Designing a minibinder against a MerR-type protein from Priestia koreensis

The surface that the binder covered on this HTH merR-type domain-containing protein was mostly helical, a long strip of leucine, valine and isoleucine bordered by polar and charged side chains. The binder, 76 residues long, laid its second and third helices against it. All structures and binding outcomes described here came from computer prediction, not from measurement.

Target sequence: MYRIGQLAKLSDVSKRTIDYYTQIGLLKTAETTSKFRSYPEHSLERLKLIEHYKQQHMTLKEIRKQLEMFDDDTIAEGNVLEKVNQIQAQIEGLEKEVLELQPLLKKLDENQLQLLTKQLSAKGMSLVHIIAMISEGSLML

Starting binder: SREERVRRQQRALREAERRARRRVSGEVGEVLVLNIRLLQFLVGMFVKLGLEMPEELIREVERAIRIIERRIRRSQ

Folding the sequences together gives this model.
Amino acid sequence: MYRIGQLAKLSDVSKRTIDYYTQIGLLKTAETTSKFRSYPEHSLERLKLIEHYKQQHMTLKEIRKQLEMFDDDTIAEGNVLEKVNQIQAQIEGLEKEVLELQPLLKKLDENQLQLLTKQLSAKGMSLVHIIAMISEGSLML
Amino acid sequence: SREERVRRQQRALREAERRARRRVSGEVGEVLVLNIRLLQFLVGMFVKLGLEMPEELIREVERAIRIIERRIRRSQ
Repeated sequence: MYRIGQLAKLSDVSKRTIDYYTQIGLLKTAETTSKFRSYPEHSLERLKLIEHYKQQHMTLKEIRKQLEMFDDDTIAEGNVLEKVNQIQAQIEGLEKEVLELQPLLKKLDENQLQLLTKQLSAKGMSLVHIIAMISEGSLML
Repeated sequence: SREERVRRQQRALREAERRARRRVSGEVGEVLVLNIRLLQFLVGMFVKLGLEMPEELIREVERAIRIIERRIRRSQ
């Protein structure tokens, strides 16, 4: 659990901005009897994801839509183990495709490689924040 | 160097996977293992393609690994 001041310090985002995100529903406080607002542990990673999407020039409306997709319970009627195994098999397939791509990348000049690296890094940042948020228990609680 | 930090991340992810498989059961364990595998794929992609991971991405991967390791410890 974080108080707003702790969340602001850890995220490097102002308290005013955190208040605004809470007011519009992008962030949610925990349900508690405390007189102080508390944010669940996954709120730090959610906030970092919001800020990352803003750096990618997404509007707050677009960011909300993205986070709603993430908040959907897609396990409601599926076998978790089967879905995990399917995703792991897809990762293995993607690894083979990445290896096949490697010789083609050698044809790119340094500027093209830097642009590709920047684009892949932006997607990688989104993925890392999502993984961290899930691991903090957003969907596992 | 960035390369050494990335190699350290790869070693940490292998160790985290082993610990998660031993210590965490049920749906939580399966999701943690999947999250570790996704991080391994991301980092491995940069390494296999010969692309240098930006400093910011290295830092965020390091943080994600620490979060996963903490969750494994909490789950005993």

At the start, the binder's second helix ran along the target from V80 to L105 and also met L120, G124 and I131. Its third helix covered target M125 through E136 and formed salt bridges with target E41, E45 and K48. Each mutant was compared with the template, the best design up to that point. Changed positions always belong to the binder.

The first mutant, E to F at position 27 and L to A at position 38, was predicted to bind about as well as the template. The new ring reached target E77 and L81 as well as V80, while the alanine kept target I131 but lost I91. Added and lost packing may have offset each other. Neither change was kept.

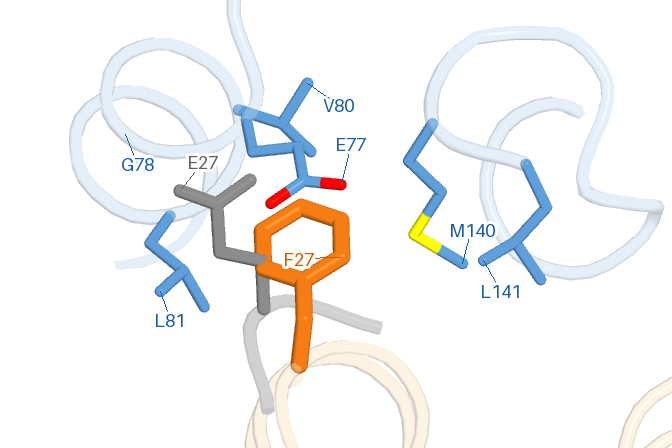
E to F at position 27 near target E77, V80 and L81, with the old side chain gray, the new one orange and target residues blue. The close-ups each come from a single predicted structure, whose polar contacts are dashed; some don't hold up in repeat predictions, and the text doesn't count them.

Changing V to R at position 28 and K to E at position 48 left predicted binding much the same, and the template stood. Arginine lay against target M140 as valine had. Glutamate retained the packing on target L99 and the hydrogen bond to the backbone at Q102, and added V98, so these contacts did not require a positive charge.

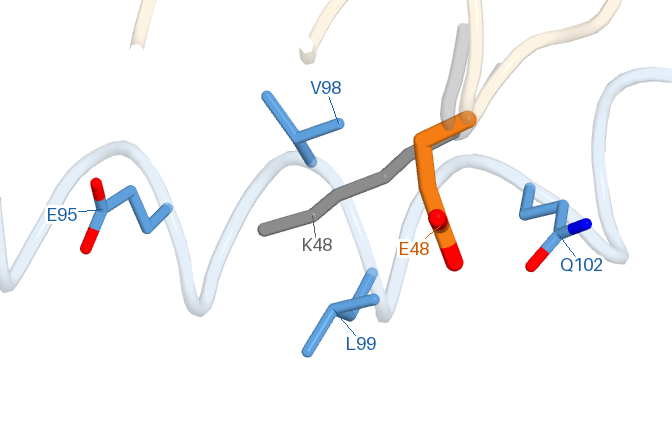
K to E at position 48, with target E95, V98, L99 and Q102.

F to R at position 41 with L to K at position 42 gave a large predicted loss and was discarded. The phenylalanine had rested on target I91, L94 and E95, and the leucine on G124. The mutant could not be placed on the target with confidence. Burying charges in this largely nonpolar stretch was probably costly, though either change could have been responsible.

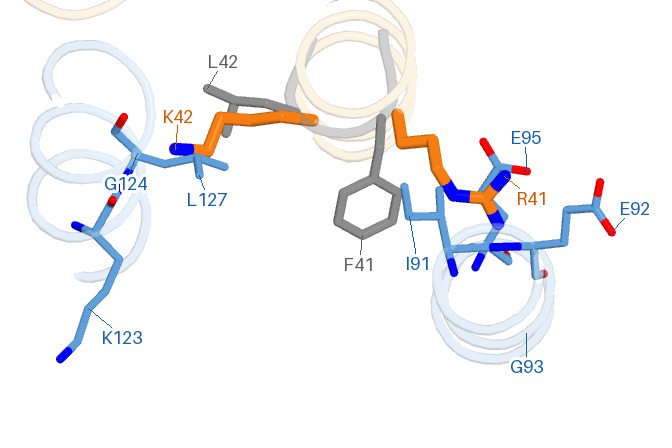
F to R at position 41 and L to K at position 42, laid onto the template's pose near target I91, E95 and G124.

With E to G at position 27 and L to V at position 49, predicted binding hardly moved. Glycine gave up target V80, which binder V31 picked up. The smaller valine still reached target V98 and L105, although the neighbouring hydrogen bond to Q102 disappeared. The template was retained, but its side chain at 27 looked dispensable.

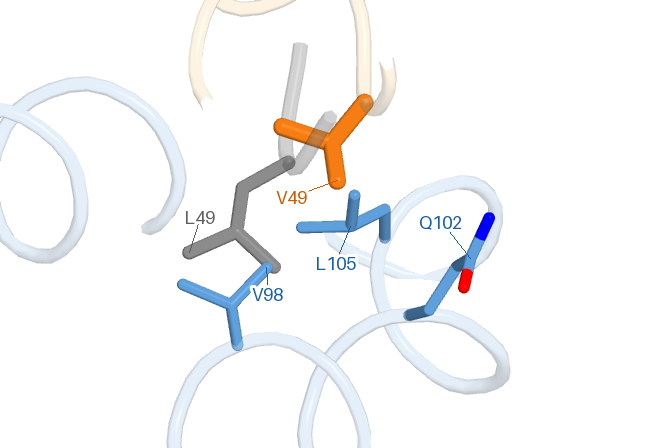
L to V at position 49, with target V98, Q102 and L105.

Q to L at position 9 and R to Q at position 71 made no clear difference to predicted binding and were not adopted. Position 9, in the first helix, had no consistent contact with the target in either form. The arginine had hydrogen-bonded to the backbone of target S135, whereas glutamine only grazed S135 and E136, suggesting that this bond mattered little.

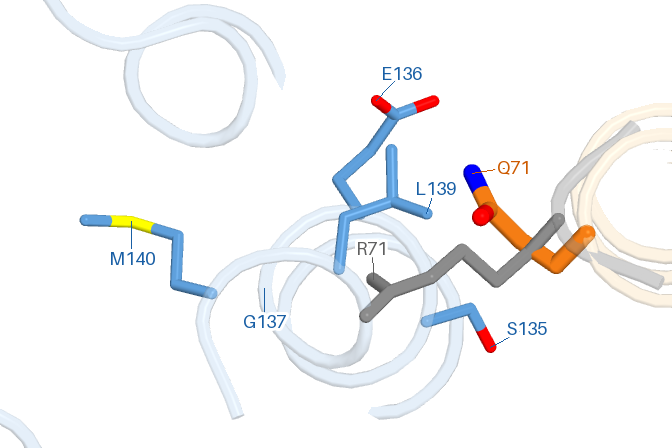
R to Q at position 71, with target S135, E136 and G137.

The mutant carrying F to S at position 46 and I to R at position 68 was a far poorer predicted binder. It had no reliable placement on the target and was dropped. Serine removed a ring that had covered target L120. The isoleucine had only brushed target I131 and S135, but an arginine there may have been hard to fit or may have disturbed the binder's own packing.

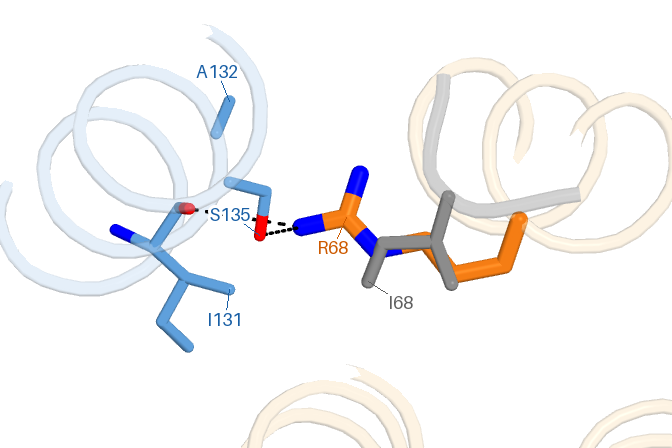
I to R at position 68, with target I131, A132 and S135.

L to V at position 34 and R to Y at position 63 came out level with the template in predicted binding and were left behind. Valine held target V84 but fell short of I87, which binder L38 took over. Tyrosine replaced a salt bridge to target E45 with packing and removed a positive charge near target K48, plausibly an even trade.

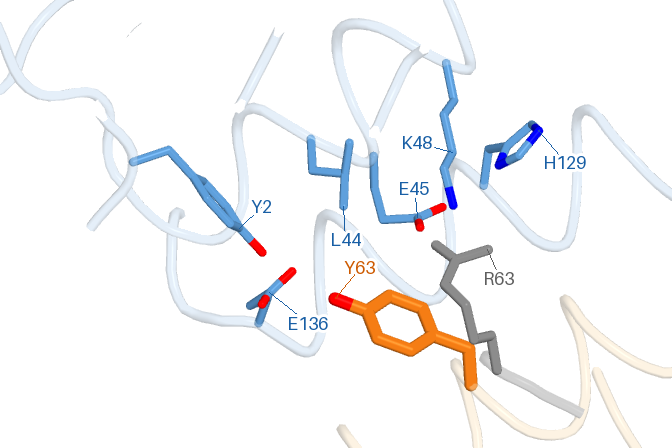
R to Y at position 63, with target E45 and K48.

R to Q at position 37 together with K to E at position 48 was predicted to improve binding, and this mutant became the template. The arginine had merely skimmed target Q88, I91 and E92, while the shorter, neutral glutamine hydrogen-bonded to Q88. Glutamate again added target V98, and binder L49 gained L101. The earlier neutral result with this glutamate pointed toward position 37, but neither change was tested alone.

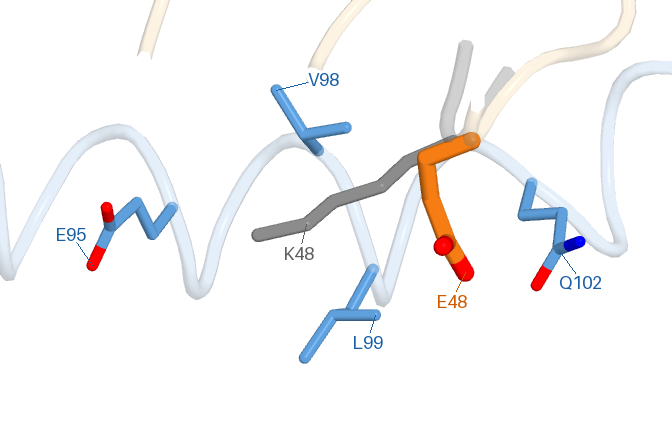
K to E at position 48, shown beside target V98, L99 and Q102.

Combining N to L at position 35, L to I at position 38 and F to W at position 46 produced neither a predicted gain nor a loss. Leucine exchanged a hydrogen bond to target S135 for packing on I134, isoleucine shifted from target I91 to L127, and tryptophan added target T117 to L120 and S121. Contacts with target Q102 and L116 were lost elsewhere. These nonpolar replacements appeared tolerable but were not kept.

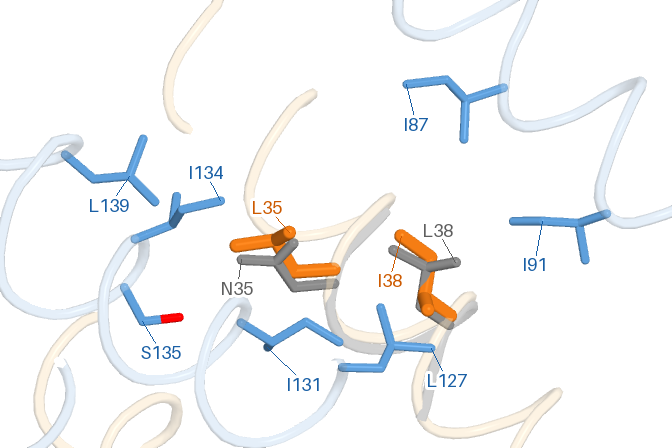
L to I at position 38 and N to L at position 35, with target I91, L127, I131, I134 and S135.

A mutant with F to T at position 46, E to F at position 48 and E to H at position 60 was predicted to bind more weakly and was rejected. Threonine no longer reached target L120 or S121. Phenylalanine packed on target V98, L99 and Q102 without the hydrogen bond, and histidine stayed on target M125 and H129 but lost the salt bridge to K48. Any of these could have contributed, though the pattern at 46 suggested a need for a large nonpolar side chain.

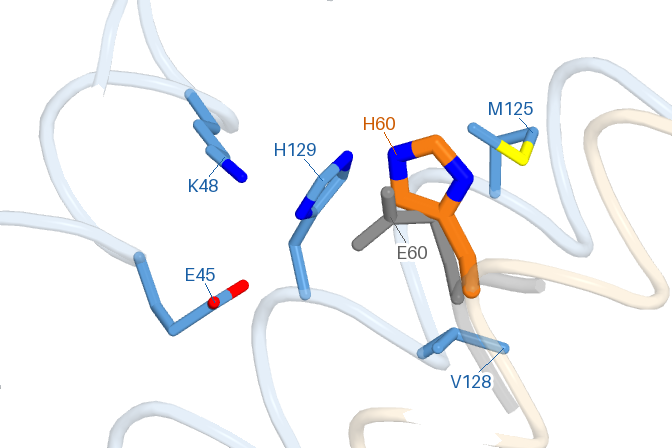
E to H at position 60, with target E45, K48, M125 and H129.

E to Q at position 30 and L to F at position 39 brought a predicted loss, so the template remained. Glutamine loosened the contact with target L81. Phenylalanine added target V128 to I131, yet binder E48 lost V98 and binder I67 lost E45. The bulkier ring may have nudged the helices out of position.

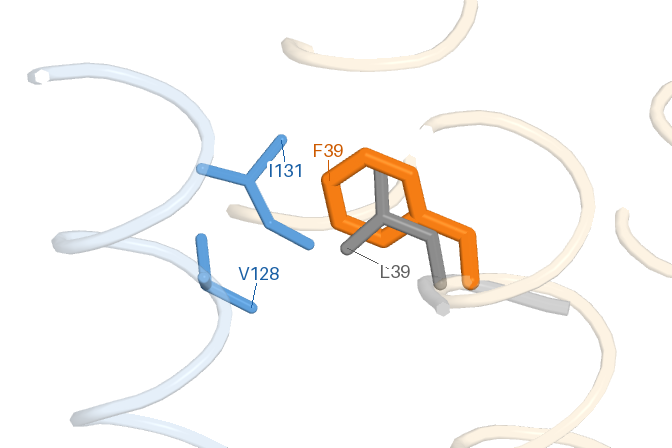
L to F at position 39, with target V128 and I131.

V to P at position 28 with L to F at position 57 was also predicted to impair binding and was set aside. Position 28 made only glancing contact before and after, but proline can distort a helix. The ring at 57 added target V128 to G124 and M125, while the hydrogen bond from binder Q37 to target Q88 vanished. Either distortion or crowding could explain the result.

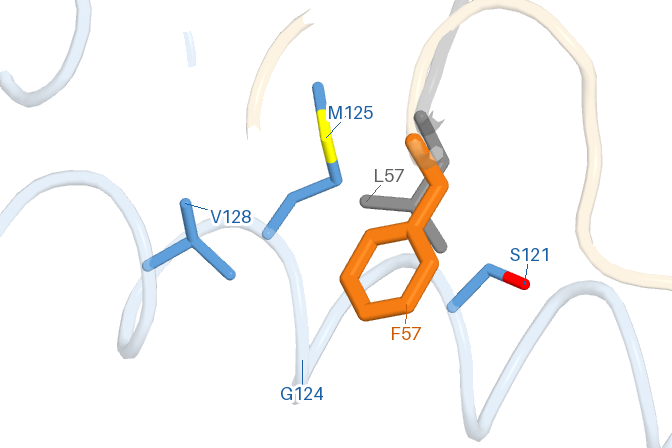
L to F at position 57, with target G124, M125 and V128.

L to I at position 38, F to V at position 41 and R to Q at position 63 yielded a better predicted binder, which became the template. Isoleucine reached target I87 and Q88 as well as I91 and I131. Valine kept target I91 and E95 but released L94 and V98. Glutamine gave up both the salt bridge to target E45 and the unfavorable approach to K48. A smaller residue at 41 may have let the helix settle differently, since the same isoleucine had brought no predicted gain in an earlier combination, but the credit could not be divided.

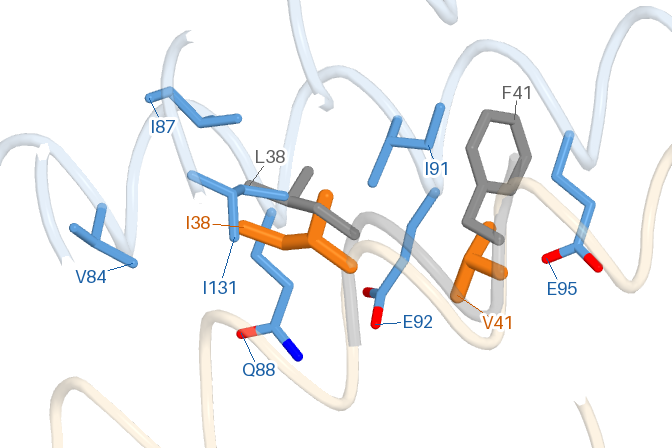
L to I at position 38 and F to V at position 41, with target I87, Q88, I91, E95 and I131.

Changing I to L at position 67 and I to E at position 68 made a poorer predicted binder, which was not pursued. Leucine traded target E45 for A132 while keeping S135 and E136. Glutamate gained a hydrogen bond to target S135, but contacts with target V128 and M140 were lost elsewhere. That bond may not have repaid the cost of placing a charge at a formerly nonpolar site.

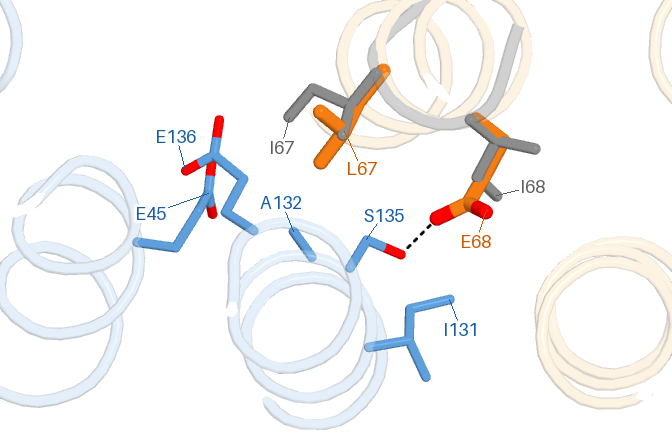
I to L at position 67 and I to E at position 68, with target E45, A132, S135 and E136.

The mutant with L to I at position 49 and R to F at position 71 was predicted to bind more tightly and took over as the template. Isoleucine kept target V98, Q102 and L105 but left L99, and binder M45 regained V98. Phenylalanine lay against target G137, replacing arginine's hydrogen bonds to the backbone of S135, G137 and M140. A glycine leaves room for a flat ring, but the contacts did not clearly explain the predicted gain.

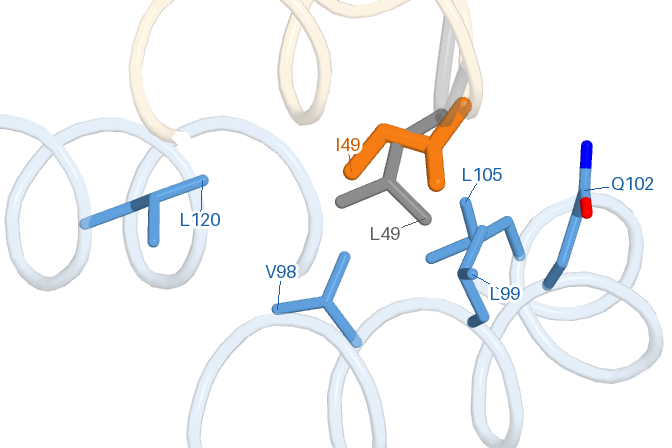
L to I at position 49, with target V98, L99, Q102 and L105.

N to W at position 35 and I to N at position 68 were predicted to impair binding severely, leaving no trustworthy model of the complex, and were discarded. The asparagine at 35 had packed on target I131 and hydrogen-bonded to S135. Leucine had been tolerated there, so tryptophan may simply have been too large. The change at 68 again replaced a lightly contacting isoleucine with a polar residue.

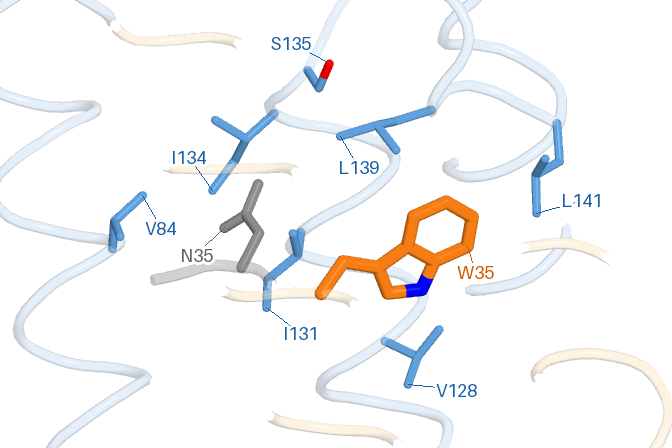
N to W at position 35, with target I131, I134 and S135.

The best design overall carried Q37, I38, V41, E48, I49, Q63 and F71. It was predicted to bind far more tightly than the starting binder, with a confidently modelled interface, although the hydrogen bond from Q37 was no longer among its main contacts.

Final binder: SREERVRRQQRALREAERRARRRVSGEVGEVLVLNIQILQVLVGMFVEIGLEMPEELIREVEQAIRIIERFIRRSQ

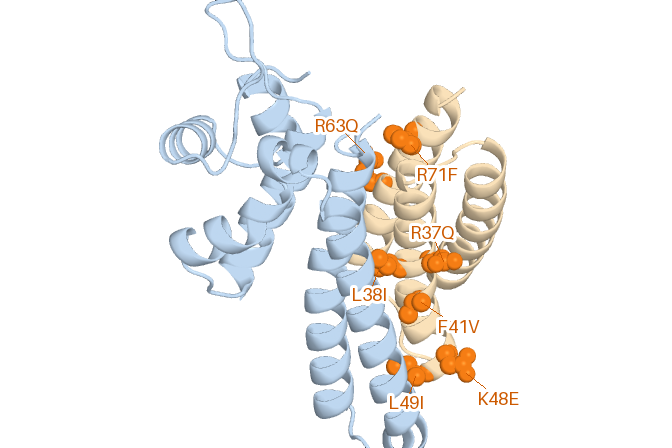
The final complex, with the target pale blue, the binder pale orange and side chains that differ from the start as orange spheres.

The predictions favored a nonpolar second helix along the target's hydrophobic strip. Compact branched residues at binder 38, 41 and 49 suited target I87, I91, V98 and L105, with M45 filling in between and an aromatic at 46 covering target L120. Leucines at binder 39, 42 and 57 covered target G124 to I131. At the margins, the best design had neutral glutamines at 37 and 63 and a ring at 71. It retained hydrogen bonds from binder N35 and E48 to target S135 and Q102, and salt bridges from binder E60, R70 and R74 to target K48, E136 and E41.

The predictions disfavored mutants with charges at both 41 and 42, small polar residues at 46, polar or charged residues at 68, proline at 28, or bulky rings at 35, 39 or 57. Each of these appeared alongside other changes, so they are cautions and not isolated effects. Overall, the models favored side chains that fit the strip over those that simply touched more of it.